# Designing a minibinder for ribosomal protein bS6

The target is small ribosomal subunit protein bS6 from the Microgenomates group.

Target sequence: MINTFPFVMIITMRSYELTLILNAGLDKSSQEKVLTKIKKIIDDSGGKMGKVEEWGKRQLSYPIKKQKEGVYLLLTLELEGKEAKKIEEKLKLEESVLRHLLIRKE

Starting binder sequence: GKSKKKERYIFIIVSAGGRERIMRMLPNASADEIAEYLVAVAMLIDLLKKEGEVTITAVEKEAEPIDEDEPDVIVNADEEDLEYFKKKLSQ

Predicted complex (target, then binder):
């Protein structure tokens, strides 16, 4: 059965950018714990977390959950395309993450 | 897919200081869908302000259809966010 189709469907890894807004009240230690959780989520999905850019505390255009500020993180990821929704579902469970935006880069 | 057809999308490009983020939306998106994209745009504006003046451009282009199982853009807008932006759309 292993040689049935020489043109088996290609599993496509895609590049994503994940923008996170974290609770502005988090100290640095708590921010690192969130990043560690996110890395585990990505790794468990067979993906790879790449560069992490810390953009710092920013004023929000409009309040999110009564907060007027948030801590911005920008992550590059590589994932199978079908895993994007699963990642999003797990990110929703993280109380410290006020907002996430996942954009496919190419 | 079965078909190599292309669909029309509105590409929303948010840029500042050499950084660029691109999202695409169907031209006939519902008010809920448009509101979700506005949440994403607000995030990108707040992110990119630090890099310089933010420019937002919308262009219509054809591209391969979005696969429902492999979305290009995901944002976790809540009900309050959507109602905030939907109210602005009805002005």
């Amino acid at each position: 059965m292993i040689n049935t189709f020489p043109f088996v469907m290609i599993i496509t890894m895609r590049s994503y950018e994940l923008t996170l807004i974290l609770n502005a009240g988090l100290d640095k230690s708590s921010q690192e714990k969130v990043l560690t959780k996110i890395k585990k989520i990505i790794d468990d999905s067979g993906g790879k977390m790449g560069k992490v850019e810390e953009w710092g505390k920013r004023q929000l255009s409009y309040p999110i959950k009564k907060q007027k500020e948030g801590v911005y993180l920008l992550l590059t990821l590589e994932l199978e395309g079908k895993e994007a929704k699963k990642i999003e579902e797990k990110l929703k469970l993280e109380e410290s993450v006020l907002r996430h935006l996942l954009i496919r880069k190419e | 897919g079965k078909s190599k057809k292309k669909e029309r999308y509105i590409f929303i490009i948010v840029s500042a200081g050499g950084r660029e983020r691109i999202m695409r939306m169907l031209p006939n998106a519902s008010a809920d869908e448009i509101a979700e994209y506005l949440v994403a745009v607000a995030m990108l504006i707040d992110l990119l302000k630090k890099e310089g003046e933010v420019t937002i451009t919308a262009v219509e282009k054809e591209a391969e259809p979005i696969d429902e199982d492999e979305p290009d853009v995901i944002v976790n807008a809540d009900e309050e966010d959507l109602e905030y932006f939907k109210k602005k759309l009805s002005q």

All structures and binding outcomes here come from computation, not experiment.

## 1. Asp69 to Glu

Problem: The binder's loop residue Asp69 only grazes target Gly81 and Lys82. What happens when it becomes Glu?

Solution: The modelled interface is about as good as before, and the starting design remains the reference, the best design so far. Glu69 is just as peripheral, so its extra length probably has little to reach.

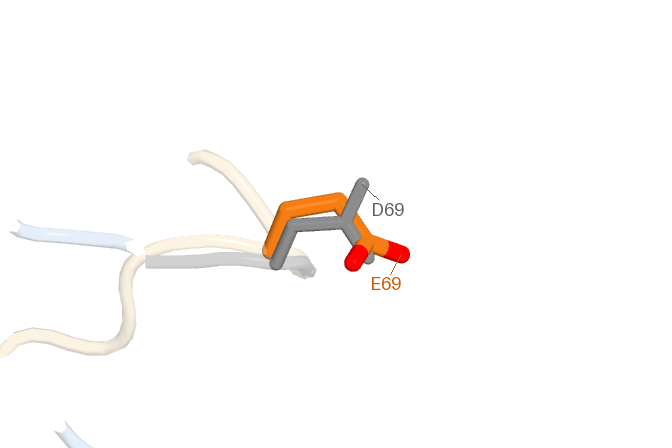
Asp69 to Glu, with the old side chain gray and the new one orange; target residues, blue in other close-ups, are too distant to appear. Each close-up shows one of several predicted models, with close polar atoms joined by dashes; the text counts only contacts that most of the models share.

## 2. Val39 to Trp, Asn76 to Asp

Problem: Val39, in the binder's first helix, rests against target Arg99. Loop residue Asn76 hydrogen-bonds to target Arg99 and His100. How do Trp and Asp fare?

Solution: The modelled interface deteriorates, so neither is kept. Trp39 reaches target Tyr62 and Leu101, but other binder contacts with them disappear. Asp76 keeps the hydrogen bonds while sitting near the target's negative Glu88. Crowding, charge repulsion or both may be responsible.

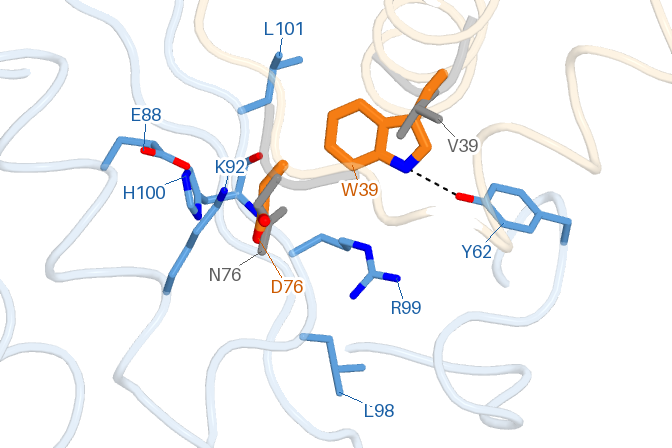
Val39 to Trp and Asn76 to Asp, with target Tyr62, Glu88, Arg99 and His100.

## 3. Arg21 to Gln, Lys50 to Glu

Problem: Arg21, on the binder's second strand, forms a salt bridge with target Glu17. Lys50, in the first helix, lies against target Trp55 and Arg58. What do Gln and Glu change?

Solution: This candidate is expected to be a stronger binder and becomes the reference. Gln21 hydrogen-bonds to Glu17, Glu50 forms a salt bridge with Arg58, and binder Lys49 gains a hydrogen bond to target Gln59. Replacing a positive charge beside Arg58 with a negative one plausibly helps, though neither substitution is tested alone.

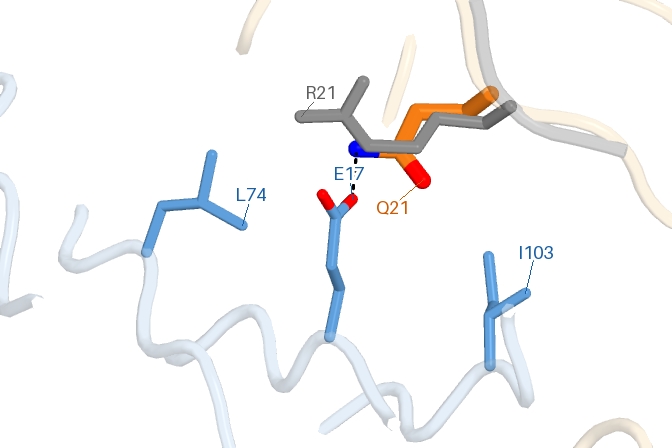
Arg21 to Gln, with target Glu17, Leu74 and Ile103.

## 4. Met43 to Tyr

Problem: Met43, in the binder's first helix, nestles among target Thr19, Ile21, Arg99, His100 and Leu101. How does Tyr compare?

Solution: The modelled interaction gets stronger, and Tyr43 joins the reference. It gives up Thr19 and His100 but meets target Tyr62 and hydrogen-bonds to Arg99, which also gains a salt bridge with binder Asp78. A ring with a polar tip seems to suit this partly hydrophobic, partly charged patch.

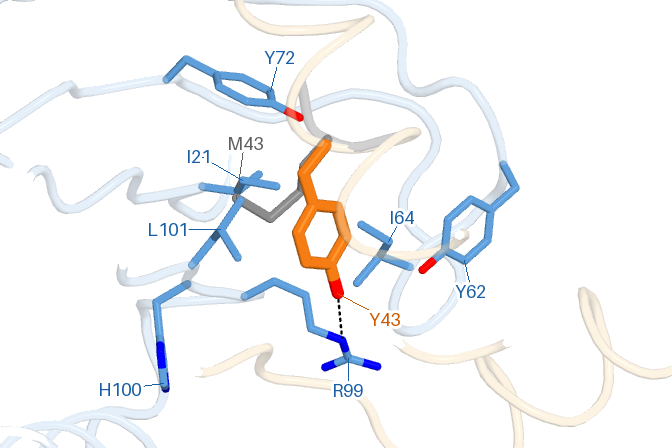
Met43 to Tyr, with target Ile21, Tyr62, Arg99 and Leu101.

## 5. Glu20 to Arg, Ala40 to Phe

Problem: The binder's strand residue Glu20 brushes target Lys105, and helix residue Ala40 sits against target Leu101. What follows from Arg and Phe?

Solution: The modelled interface deteriorates sharply, and the reference stands. The binder cannot be placed reliably, so contacts offer no explanation. Phe40 may be too bulky, or Arg20 may repel Lys105.

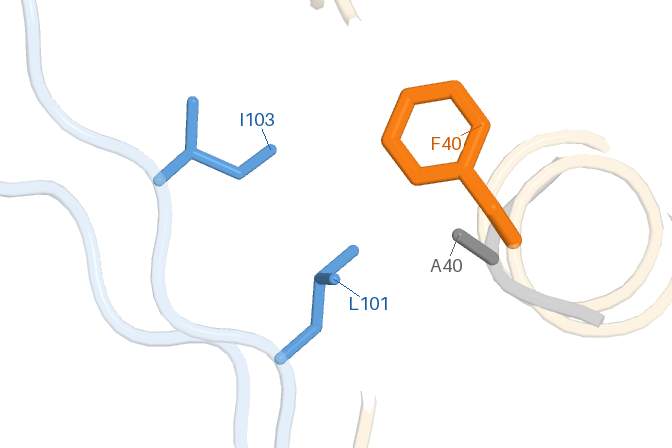
Ala40 to Phe, with target Leu101 and Ile103.

## 6. Ser3 to Lys

Problem: Ser3, in a loop at the binder's N-terminus, makes no lasting target contact. What does Lys do there?

Solution: Predicted binding is essentially unchanged, and Ser3 stays. Lys3 finds no consistent partner either, which likely explains the result.

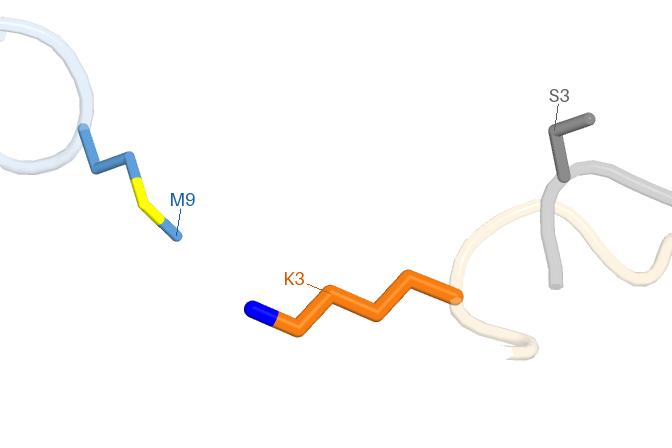
Ser3 to Lys, with the earlier binder overlaid on the new pose and target Met9 shown.

## 7. Val39 to Leu, Ala42 to Ile

Problem: In the reference's first helix, Val39 skims target Tyr62 and Ala42 rests on it. How do the larger Leu and Ile perform?

Solution: A weaker binder is expected, so both are dropped. Each touches Tyr62, but binder Tyr43 loses target Leu101, and binder Gln21 and Leu44 lose target Ile103. The added bulk may shift how the helix sits.

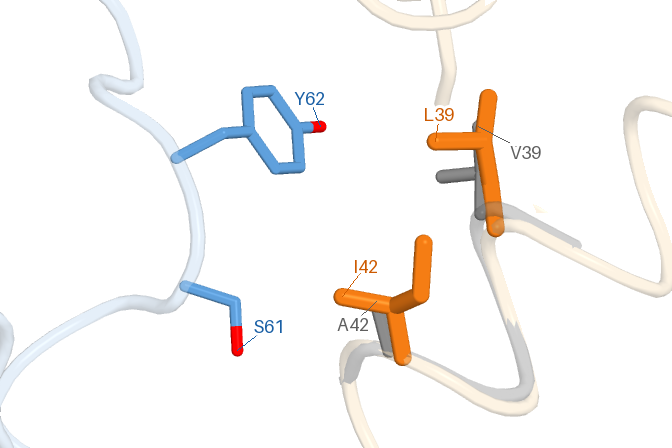
Val39 to Leu and Ala42 to Ile, with target Ser61 and Tyr62.

## 8. Tyr43 to Met, Glu50 to Gly

Problem: Binder Tyr43 contacts target Ile21, Tyr62, Arg99 and Leu101, while Glu50 pairs with target Arg58. What if these helix residues become Met and Gly?

Solution: The modelled interaction gets weaker, leaving the reference in place. Met43 recovers its earlier contacts but lacks the hydrogen bond to Arg99, and Gly50 cannot form a salt bridge. Candidate 4 suggests that Met accounts for some of the loss; glycine may also loosen the helix.

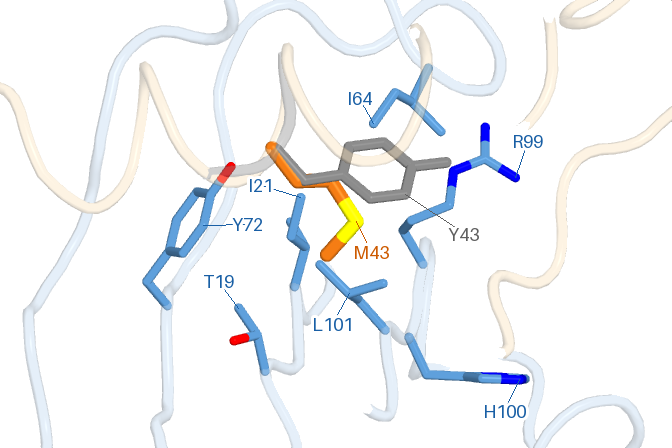
Tyr43 to Met, with target Thr19, Ile21, Arg99 and His100.

## 9. Arg19 to Val, Gln21 to Gly

Problem: On the binder's second strand, Arg19 forms a salt bridge with target Glu53 and leans on Trp55. Binder Gln21 meets target Glu17 and Ile103. How do Val and Gly compare?

Solution: This candidate is expected to be a weaker binder and is set aside. Val19 retains Trp55 but not Glu53, and Gly21 has no stable contact. Losing the polar links to both glutamates is a likely cause.

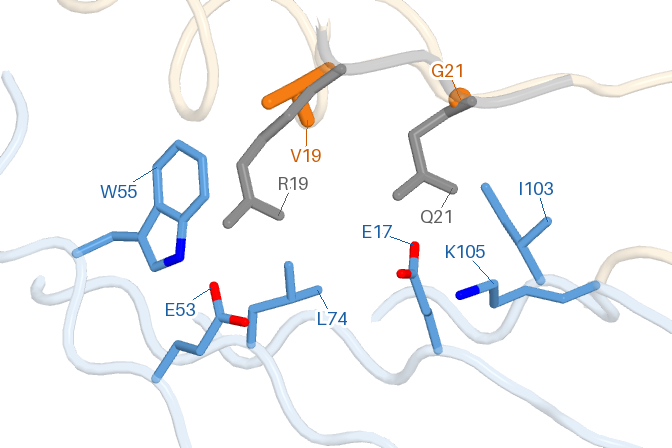
Arg19 to Val and Gln21 to Gly, with target Glu17, Glu53, Trp55 and Ile103.

## 10. Asp46 to Asn, Val75 to Ser

Problem: The binder's helix residue Asp46 hydrogen-bonds to the side chain and backbone of target Ser61. Val75, on the fourth strand, touches target Leu101. What happens with Asn and Ser?

Solution: The modelled interaction gets much weaker, and neither is adopted. Asn46 bonds to Ser61 and target Tyr72 but misses the Ser61 backbone, and binder Glu50 loses its salt bridge. Ser75 still meets Leu101, though with a polar side chain. Either substitution could be costly.

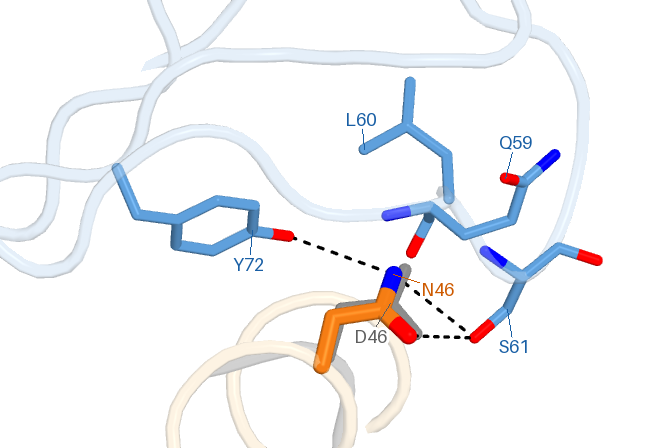
Asp46 to Asn, with target Gln59, Leu60, Ser61 and Tyr72.

## 11. Val39 to Ala, Val75 to Ile

Problem: Binder Val39 scarcely reaches target Tyr62, and binder Val75 lies against target Leu101. What results from Ala and Ile?

Solution: The modelled interface improves, and both enter the reference. Ala39 and Ile75 keep the same partners. Binder Tyr43 trades target Leu101 for Ile64, and some packing elsewhere is lost. The contacts do not clearly explain the gain or show which substitution supplies it.

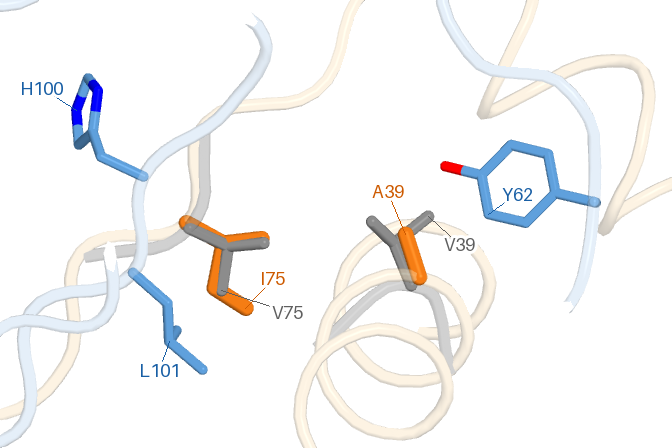
Val39 to Ala and Val75 to Ile, with target Tyr62, His100 and Leu101.

## 12. Ile75 to Tyr

Problem: The binder's strand residue Ile75 rests on target Leu101. How does Tyr fare there?

Solution: A far weaker binder is expected, so Ile75 stays. Tyr75 still touches Leu101, but binder Tyr43 loses its packing against target Tyr62. The site probably suits a branched aliphatic side chain better than a long aromatic one.

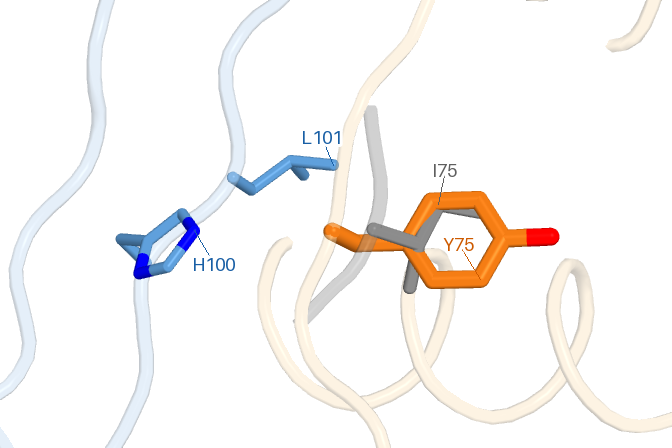
Ile75 to Tyr, with target His100 and Leu101.

## 13. Val73 to Trp, Asn76 to Thr

Problem: Val73, on the binder's fourth strand, lightly touches target Leu101 through Ile103. Binder Asn76 hydrogen-bonds to the backbone of target His100. What do Trp and Thr bring?

Solution: The modelled interface deteriorates greatly, and the reference holds. Trp73 lies against Ile103. Thr76 keeps the backbone pairing, but its side chain bonds to the His100 side chain instead of the backbone. That switch or the bulk of Trp may disturb the strand's fit.

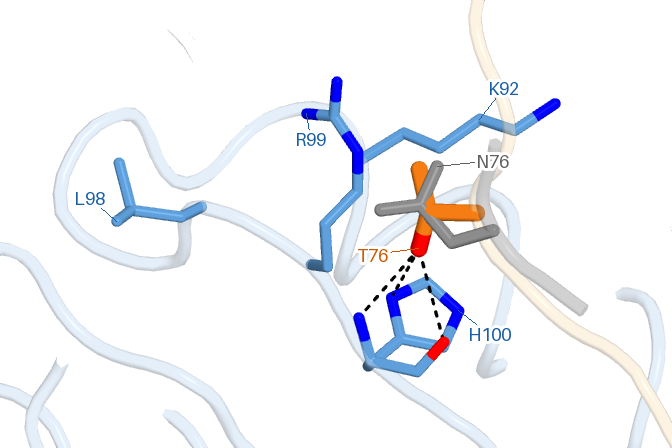
Asn76 to Thr, with target Lys92, Leu98, Arg99 and His100.

## 14. Lys49 to Leu, Glu70 to Leu

Problem: The binder's helix residue Lys49 hydrogen-bonds to the backbone of target Gln59, and loop residue Glu70 forms a salt bridge with target Arg14. What if both become Leu?

Solution: The modelled interaction gets far weaker, and both are discarded. No trustworthy arrangement of the complex emerges. Leucine can make neither polar interaction, which is a possible reason.

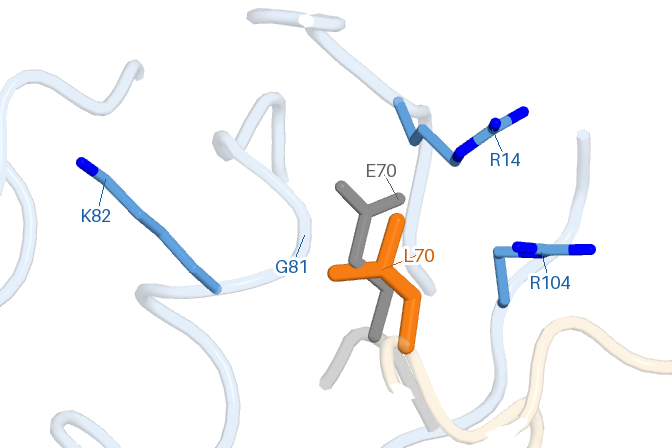
Glu70 to Leu, with target Arg14, Gly81, Lys82 and Arg104.

## 15. Ile45 to Ala, Glu50 to Asp

Problem: In the binder's first helix, Ile45 grazes target Ser61, and Glu50 now touches target Arg58 without a salt bridge. How do Ala and Asp compare?

Solution: The modelled interaction holds roughly steady, and the reference is retained. Ala45 has no persistent contact, while Asp50 forms a salt bridge with Arg58. Either acid appears acceptable, although opposing effects of the substitutions could cancel.

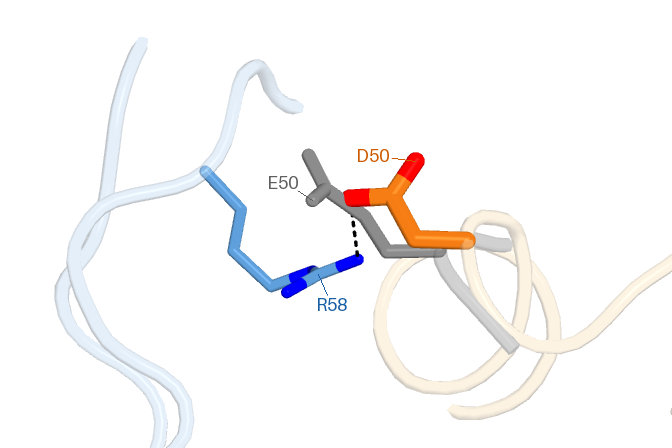
Glu50 to Asp, with target Arg58.

## 16. Tyr43 to Gln, Asp46 to Val

Problem: Binder Tyr43 sits among target Ile21, Tyr62, Ile64 and Arg99, and its helix neighbor Asp46 hydrogen-bonds to target Ser61. What do Gln and Val do?

Solution: The modelled interface deteriorates, so neither is carried forward. Gln43 hydrogen-bonds to Tyr62 but loses Ile64 and the bond to Arg99. Val46 touches Ser61 without bonding to it. Both the missing ring and the missing carboxylate may matter.

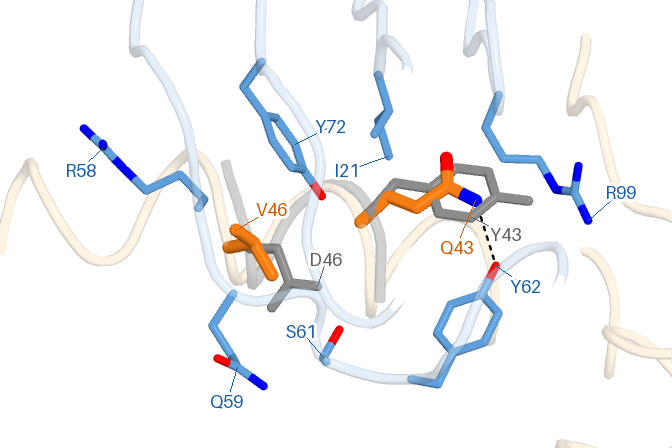
Tyr43 to Gln and Asp46 to Val, with target Ile21, Ser61, Tyr62 and Arg99.

## What the target wants from a binder

Candidate 11 is the best overall and is expected to be a far stronger binder than the starting design. It carries Arg21 to Gln, Val39 to Ala, Met43 to Tyr, Lys50 to Glu and Val75 to Ile.

Final binder sequence: GKSKKKERYIFIIVSAGGREQIMRMLPNASADEIAEYLAAVAYLIDLLKEEGEVTITAVEKEAEPIDEDEPDVIINADEEDLEYFKKKLSQ

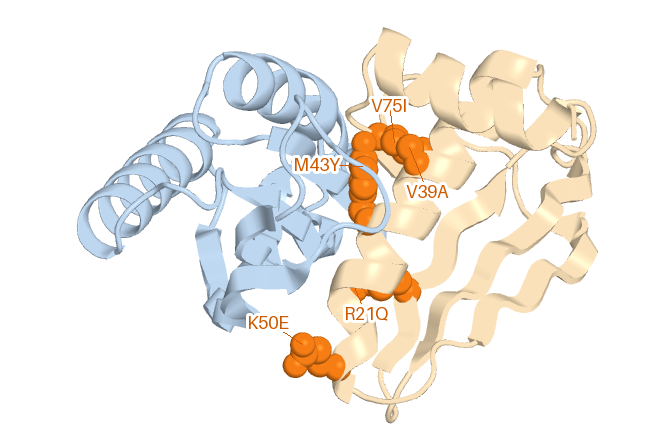
The final complex, with the target pale blue, the binder pale orange and the substituted side chains as orange spheres.

In the binder's first helix, the predictions favor Tyr43 against target Ile21, Tyr62 and Arg99, Asp46 bonded to target Ser61, and an acid at 50 beside target Arg58. Small residues are preferred at 39, 40 and 42.

Along the fourth strand and its flanks, the favored design pairs the backbones of binder Asp72, Ile74 and Asn76 with target Arg104, Leu102 and His100. It has a branched hydrophobic residue at 75 and keeps Asn at 76. Polar side chains at binder 19, 21, 49 and 70 engage target Glu53, Glu17, Gln59 and Arg14, respectively.

The predictions disfavor stripping away those polar contacts, adding bulk at 39, 40, 42 or 73, and placing Tyr at 75. Of these preferences, only Tyr over Met at 43 and Ile over Tyr at 75 rest on single substitutions; the others are inferred from pairs.